Interviewer: The target is a HicB family protein from Escherichia coli.
Target sequence: MMKTRLLISQASNIITIKGQPAAVTFEADINAFRGKFLNVNGYCDFVATSIEALYREGESALDEWMADCEEDGIALFVKKSKNA
Starting binder sequence: SEAARIRAMKERLLRNLNADMAQIESPETLRRLSEIRSIVENRDLSLDEQIKFYRISRHIFFRALWRAAQ

Structure prediction before any mutation:
């Protein structure tokens, strides 16, 4: 089943940007990758046409989101209340 | 092709902008998103420019949505 490796890379890849995990999916309608940060207190997503470019776009997205959270007084990350 | 990606991204941006603006009550946020929509509709944007407007417009929208929920 050589297709398993391809499906995993398209559907469930997690990358780490400045210490934060982001889920990566391929968006067929725009023929591009989409990243979505998993632990932010809010919603932060970004797109790019290559994995290398996705890392750069994600850094910008995270930086801007963090700056806005500071300006608005929003906690940066979701608290995990059940991890004890 | 790159031309096909540019057309598809434009369609996605406009769809996102229209849907997002329908959920916003803030006149200032609506003005900002409308300015981006006008740029996307009326200018020949490169794919790199479209990618930046995707990030910027989603960011403006979700920030406004979060503020409204407070």
């Amino acid at each position: 089943m050589m297709k398993t490796r391809l499906l995993i890379s398209q559907a469930s890849n997690i990358i780490t940007i400045k210490g934060q995990p982001a889920a990566v999916t391929f968006e067929a309608d725009i023929n591009a990758f989409r990243g979505k940060f998993l632990n932010v207190n809010g919603y932060c997503d970004f797109v790019a046409t290559s994995i290398e470019a996705l890392y750069r776009e994600g850094e910008s997205a995270l930086d801007e989101w963090m700056a806005d959270c500071e300006e608005d007084g929003i906690a940066l990350f979701v608290k995990k209340s059940k991890n004890a | 092709s790159e031309a096909a990606r540019i057309r598809a991204m434009k369609e996605r941006l406009l769809r996102n902008l229209n849907a997002d603006m329908a959920q916003i009550e803030s006149p200032e946020t609506l003005r900002r998103l409308s300015e981006i929509r006008s740029i996307v509709e009326n200018r020949d944007l490169s794919l790199d420019e479209q990618i930046k407007f995707y990030r910027i417009s989603r960011h403006i929208f979700f920030r406004a949505l979060w503020r409204a929920a407070q």
Everything said here about structure or binding comes from computation, and nothing has been measured at the bench. The first edit is histidine 59 to arginine. What does the histidine do?

Designer: It sits on the binder's third helix, packing on the target's Glu64 and Asp68 and hydrogen-bonding to Asp68. With arginine there, the design is expected to be a stronger binder, so the edit is kept and this becomes the parent sequence, meaning the best design so far. Arginine 59 still packs on Glu64 and now forms a salt bridge with Asp68. A full positive charge probably suits this acidic patch better than histidine does.

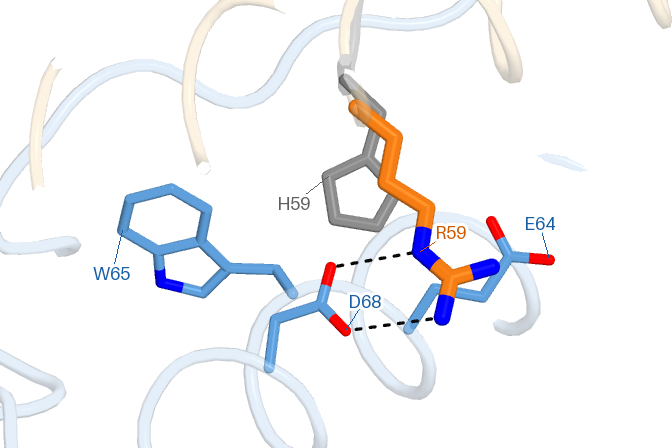
Histidine 59 to arginine, with the old side chain gray, the new one orange and target residues Glu64, Trp65 and Asp68 blue. Each close-up shows one of several predicted models, with close polar atoms joined by dashes; the description keeps to bonds found in a majority of the models.

Interviewer: The next design changes two neighbors together: arginine 58 to tyrosine and arginine 59 to glutamate. What is at stake?

Designer: Two salt bridges, both from helix 3. Arginine 58 pairs with the target's Asp45, and arginine 59 pairs with Asp68 while packing on Glu64. The calculation strongly disfavors the double edit, and the parent sequence stands. The model finds no placement it trusts, so there are no new contacts to read. Glutamate near Glu64 and Asp68 would likely meet repulsion, but this design can't divide the blame between the two edits.

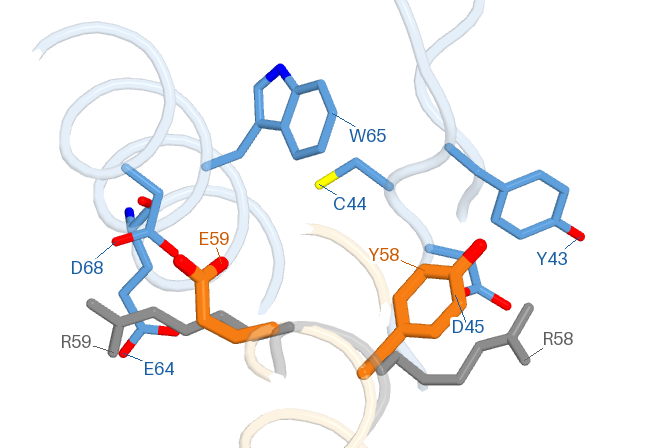
Arginine 58 to tyrosine and arginine 59 to glutamate, laid onto the parent's pose, near target residues Tyr43, Cys44, Asp45, Glu64, Trp65 and Asp68.

Interviewer: Now to helix 1, with arginine 5 to histidine. What does that arginine touch?

Designer: It packs on the target's Ile30 and Asn31. Predicted binding is improved, and histidine 5 joins the parent sequence. The new side chain packs on the same two residues. Nearby, alanine 8 gains a contact with Asp29, while isoleucine 51 and tyrosine 54 each lose one. These contacts don't explain the gain.

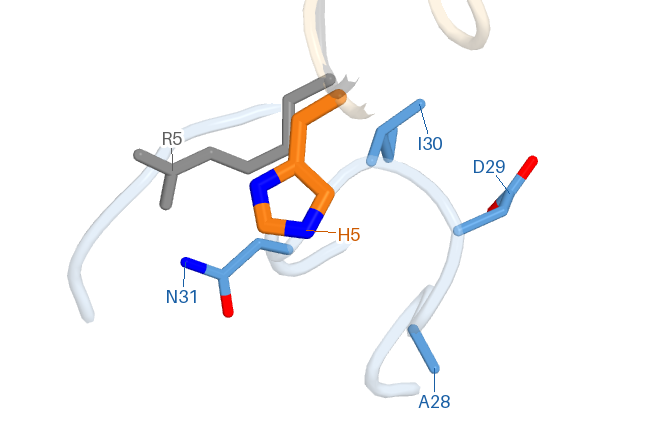
Arginine 5 to histidine, with target residues Ala28, Asp29, Ile30 and Asn31.

Interviewer: Then comes arginine 63 to phenylalanine, trading a charge for an aromatic ring. What does the arginine hold?

Designer: From helix 3 it packs on the target's Asp68 and forms salt bridges with Asp68, Glu71 and Asp72. As a single edit, phenylalanine is expected to reduce affinity severely, and it is not kept. The ring packs on Asp68, Cys69 and Ile74, but it has no charge to offer the three acids. That loss is the likeliest reason, at least with tryptophan as the neighbor at position 66.

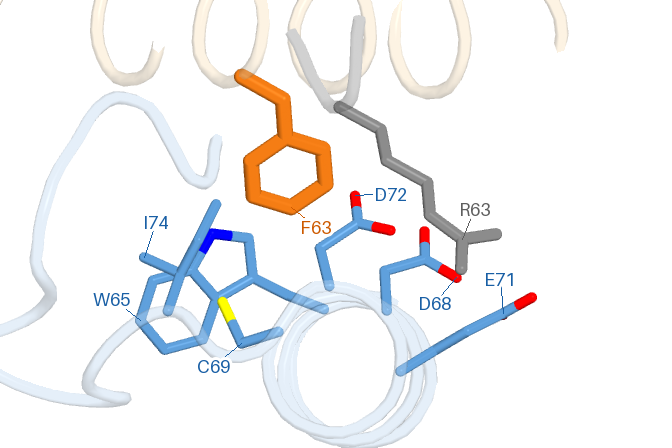
Arginine 63 to phenylalanine, with target residues Trp65, Asp68, Cys69, Glu71, Asp72 and Ile74.

Interviewer: Another pair: histidine 5 to isoleucine and tryptophan 66 to histidine. Where do these two sit?

Designer: At opposite ends of the interface. Histidine 5 packs on the target's Ile30 and Asn31 from helix 1. Tryptophan 66, on helix 3, packs on Asn41 and Gly42 and hydrogen-bonds to the backbone of Asn41. Together the edits have a negative predicted effect, so the parent sequence keeps both old residues. Isoleucine 5 makes the same contacts as before. Histidine 66 keeps the hydrogen bond and touches Ile74, but no longer packs on Asn41 or Gly42. That lost packing may matter, though neither edit is tested alone.

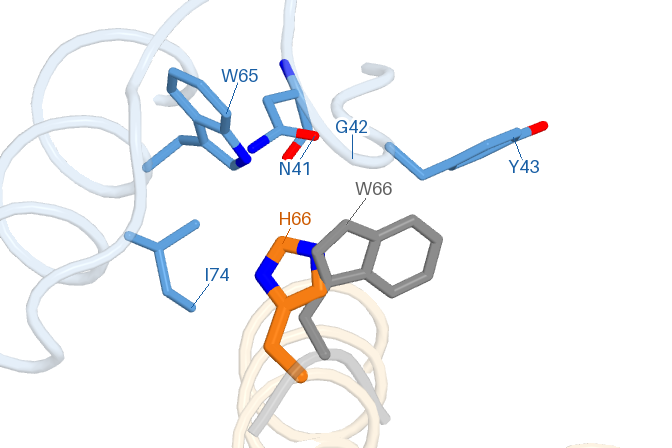
Tryptophan 66 to histidine, with target residues Asn41, Gly42, Tyr43, Trp65 and Ile74.

Interviewer: What about alanine 4 to leucine, near the start of helix 1?

Designer: Alanine 4 is at the edge, at most grazing the target's Asp29. Predicted binding is essentially unchanged, and the edit is not carried forward. Leucine 4 comes no closer to the target than alanine did, so its extra bulk probably finds nothing to cover.

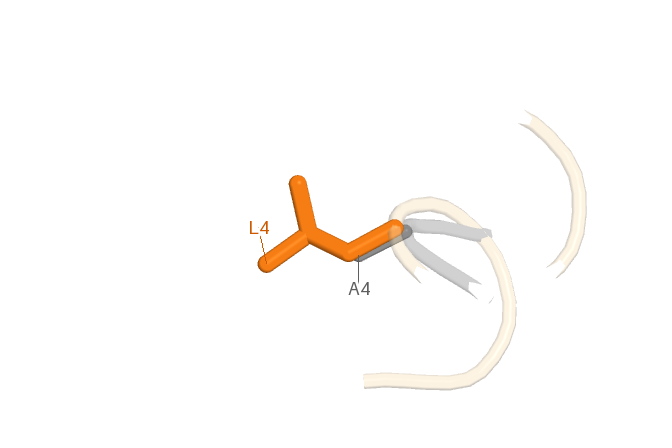
Alanine 4 to leucine, with no target residue close enough to be drawn.

Interviewer: Back to position 59, this time arginine to phenylalanine. What does the arginine contribute now?

Designer: It packs on the target's Glu64 and forms salt bridges with Glu64 and Asp68. The phenylalanine design is expected to be a far weaker binder, and arginine stays. No reliable placement emerges, so the contacts are silent. An uncharged ring can't pair with two acids, which is the probable problem.

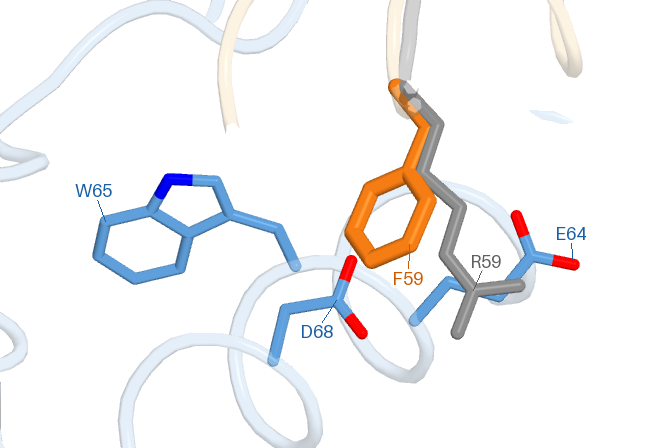
Arginine 59 to phenylalanine, laid onto the parent's pose, with target residues Glu64, Trp65 and Asp68.

Interviewer: Isoleucine 51 to lysine puts a charge in the middle of helix 3. What surrounds that position?

Designer: The isoleucine packs on the target's Val47 and Ala48, both nonpolar. Lysine is strongly disfavored by the calculation, and the parent sequence is unchanged. The new side chain still packs on Val47 and even gains a salt bridge with Glu57, but the binder's lysine 52 loses its own salt bridge to that same residue. A likely cost is placing a charge where a greasy side chain had met Val47 and Ala48.

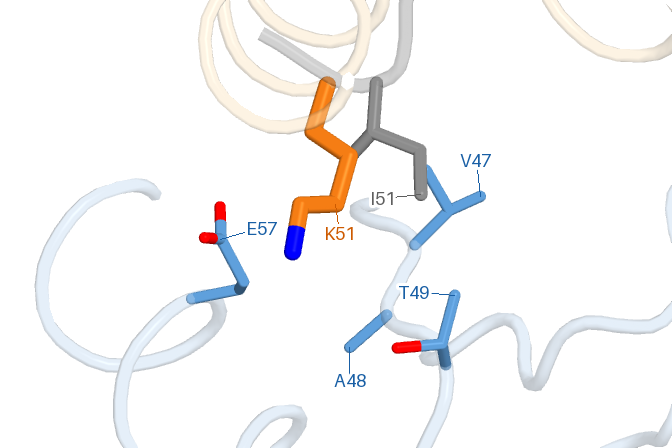
Isoleucine 51 to lysine, with target residues Val47, Ala48, Thr49 and Glu57.

Interviewer: And alanine 8 to glutamate, on helix 1?

Designer: Alanine 8 is a small residue packed on the target's Asp29. The predicted effect is negative, and large, so alanine remains. Glutamate 8 still packs on Asp29, but now sets one negative charge close to another. Repulsion is the natural suspect.

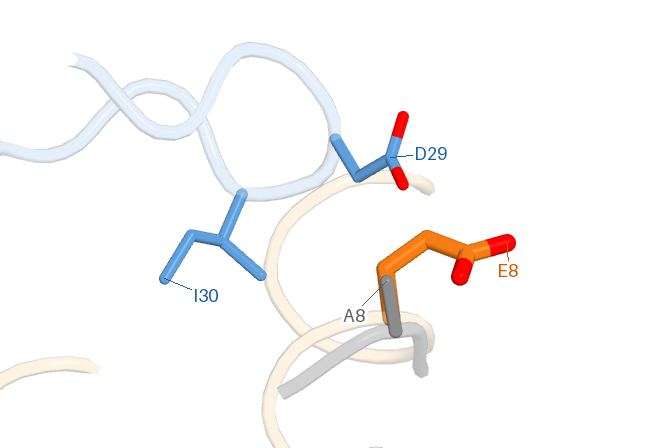
Alanine 8 to glutamate, with target residues Asp29 and Ile30.

Interviewer: The next design pairs arginine 63 to phenylalanine with tryptophan 66 to leucine. What do the parent's residues do?

Designer: Arginine 63 packs on the target's Asp68 and bridges to Asp68, Glu71 and Asp72. Tryptophan 66 packs on Asn41 and Gly42 and hydrogen-bonds to Asn41's backbone. This time binding is predicted to improve, and both edits enter the parent sequence. Phenylalanine 63 packs on Trp65, Asp68, Cys69, Asp72 and Ile74; leucine 66 packs on Asn41, Gly42, Trp65 and Ile74. The pair may work by sharing a nonpolar patch around Trp65 and Ile74. Phenylalanine 63 fares badly beside tryptophan 66, so its value seems to depend on its neighbor. Leucine 66 is not tried alone.

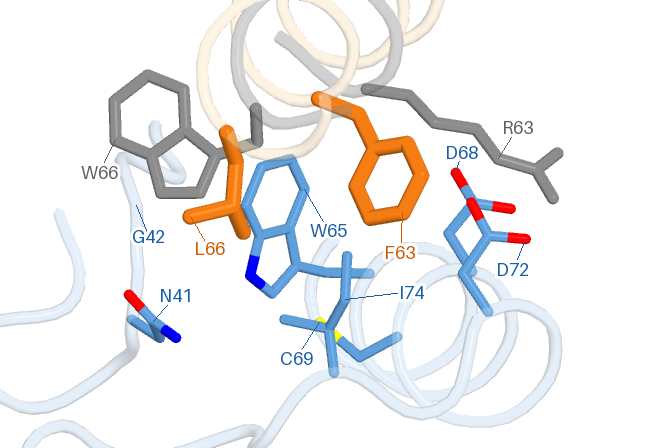
Arginine 63 to phenylalanine and tryptophan 66 to leucine, with target residues Asn41, Gly42, Trp65, Asp68, Cys69, Asp72 and Ile74.

Interviewer: Phenylalanine 62 to leucine keeps the position nonpolar. What does the ring touch?

Designer: Two aromatic residues of the target, Tyr43 and Trp65. Leucine is expected to reduce affinity sharply, and phenylalanine stays. The model gives no trustworthy placement. Leucine is smaller and has no ring to set against those aromatics, which probably counts against it.

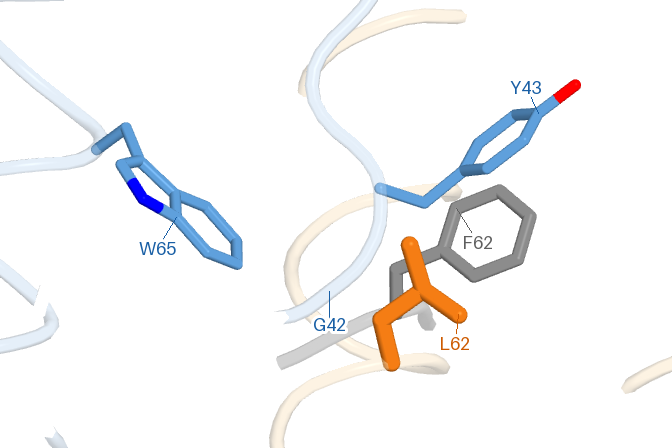
Phenylalanine 62 to leucine, with target residues Gly42, Tyr43 and Trp65.

Interviewer: Two edits again: arginine 58 to alanine and glutamine 70 to methionine. What do they replace?

Designer: Arginine 58 forms the salt bridge with the target's Asp45; glutamine 70, in the loop after helix 3, packs on Ile74. The design is predicted to bind much more weakly, and neither edit is kept. No confident arrangement is available to inspect. Alanine can't replace the charge facing Asp45, a plausible cause, but the methionine's share is unknown.

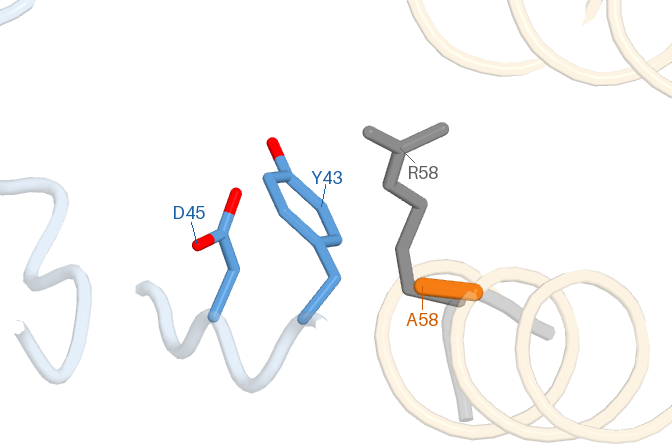
Arginine 58 to alanine, with target residues Tyr43 and Asp45.

Interviewer: What about arginine 67 to leucine, near the end of helix 3?

Designer: That arginine makes a salt bridge with the target's Asp72. Losing it is heavily disfavored by the calculation, so the parent sequence keeps its arginine. The model again fails to settle on a placement. Leucine leaves Asp72 without its charged partner here, and phenylalanine 63 can't supply one.

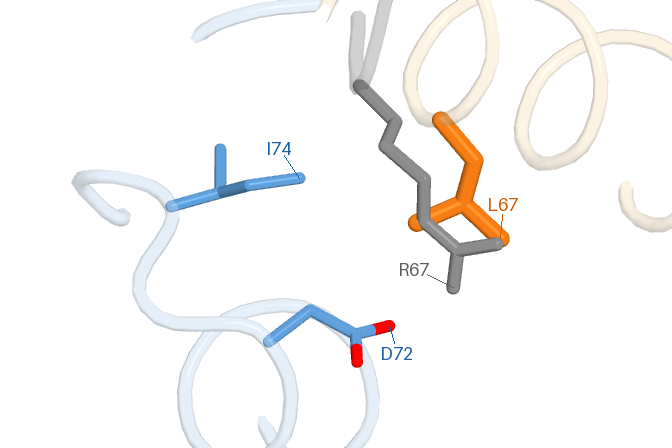
Arginine 67 to leucine, with target residues Asp72 and Ile74.

Interviewer: Arginine 58 to tyrosine now comes by itself. Does the old residue still have the same job?

Designer: Yes, the salt bridge with the target's Asp45. On its own, tyrosine is expected to make a far weaker binder, and it is rejected. There is no dependable pose to examine. Tyrosine is polar but uncharged, so it probably can't stand in for arginine beside Asp45. This edit alone is enough to spoil the prediction, though that doesn't clear glutamate 59 in the earlier pair.

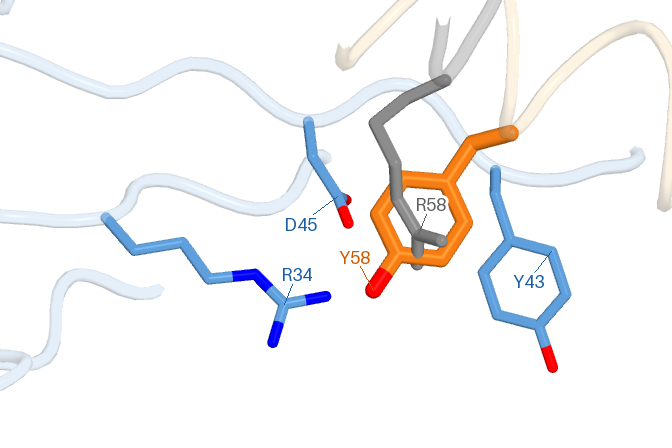
Arginine 58 to tyrosine, with target residues Arg34, Tyr43 and Asp45.

Interviewer: Lysine 52 to alanine is next, together with phenylalanine 62 to leucine. What does the lysine add?

Designer: Little: it is only marginally in reach of the target's Glu57, while phenylalanine 62 packs on Tyr43 and Trp65. Predicted binding is greatly reduced, and the parent sequence holds. No credible placement appears. Leucine 62 does comparable harm alone, so it may account for the result; what alanine 52 does remains open.

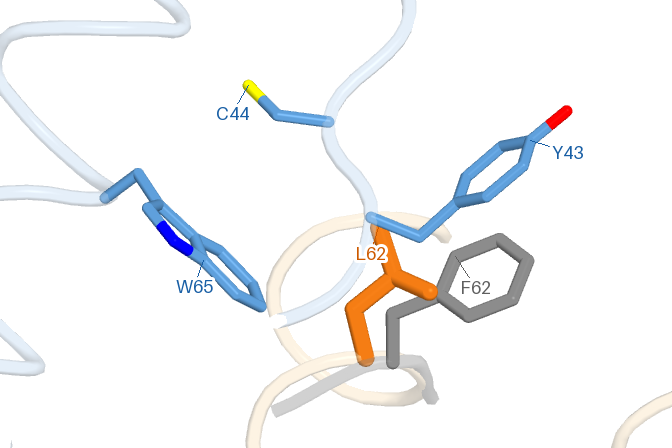
Phenylalanine 62 to leucine, from the design that also carries lysine 52 to alanine, laid onto the parent's pose with target residues Tyr43, Cys44 and Trp65.

Interviewer: And phenylalanine 62 to methionine, a longer and more flexible side chain?

Designer: The ring it replaces packs on Tyr43 and Trp65. Methionine is expected to be a weaker binder, though the drop is smaller than with leucine, and phenylalanine is retained. Methionine 62 packs on Tyr43 and Cys44 but loses Trp65, and phenylalanine 63 loses its contact with Trp65 too. Giving up an aromatic side chain beside Trp65 is a reasonable explanation.

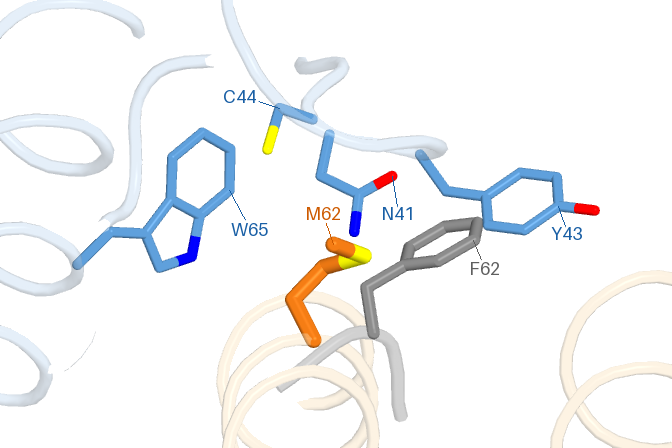
Phenylalanine 62 to methionine, with target residues Asn41, Tyr43, Cys44 and Trp65.

Interviewer: Which design stands as the overall best?

Designer: The one carrying histidine 5, arginine 59, phenylalanine 63 and leucine 66. It is predicted to bind far better than the starting design.
Final binder sequence: SEAAHIRAMKERLLRNLNADMAQIESPETLRRLSEIRSIVENRDLSLDEQIKFYRISRRIFFFALLRAAQ

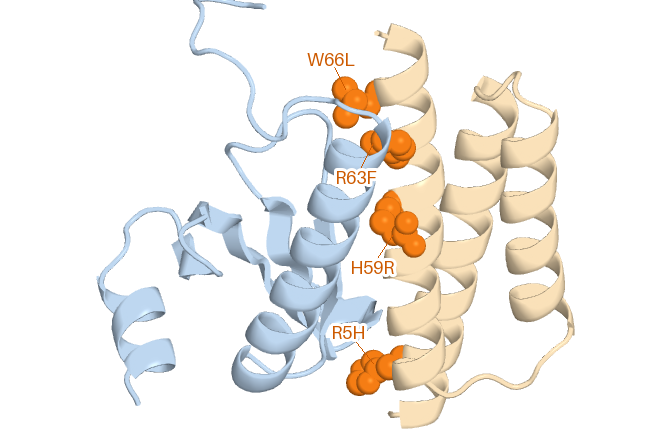
The whole final complex, with the target pale blue, the binder pale orange and the side chains that differ from the start shown as orange spheres.

Interviewer: So what does this target want from a binder?

Designer: The predictions favor positive charge against its acidic residues. Arginine does best at 58, facing Asp45; at 59, facing Glu64 and Asp68; and at 67, facing Asp72. Uncharged replacements fare badly at each. Arginines 12 and 55 also bridge to acids, Glu27 and Asp29 for one, Glu57 and Glu64 for the other, but they are never varied.

Between those charges, the predictions favor nonpolar contact. Position 62 wants phenylalanine against Tyr43 and Trp65, with methionine and leucine both poorer. Position 51 suits isoleucine by Val47 and Ala48, and lysine does not fit. Positions 63 and 66 are best read together: phenylalanine with leucine is favored, phenylalanine with tryptophan is not.

On helix 1, position 8 favors a small, neutral alanine over glutamate near Asp29. Histidine beats arginine at position 5, for reasons the contacts leave unclear, and position 4 hardly matters. Above all, avoid negative charge near the target's acids, and avoid giving up an arginine that pairs with one unless a neighboring change makes up for it.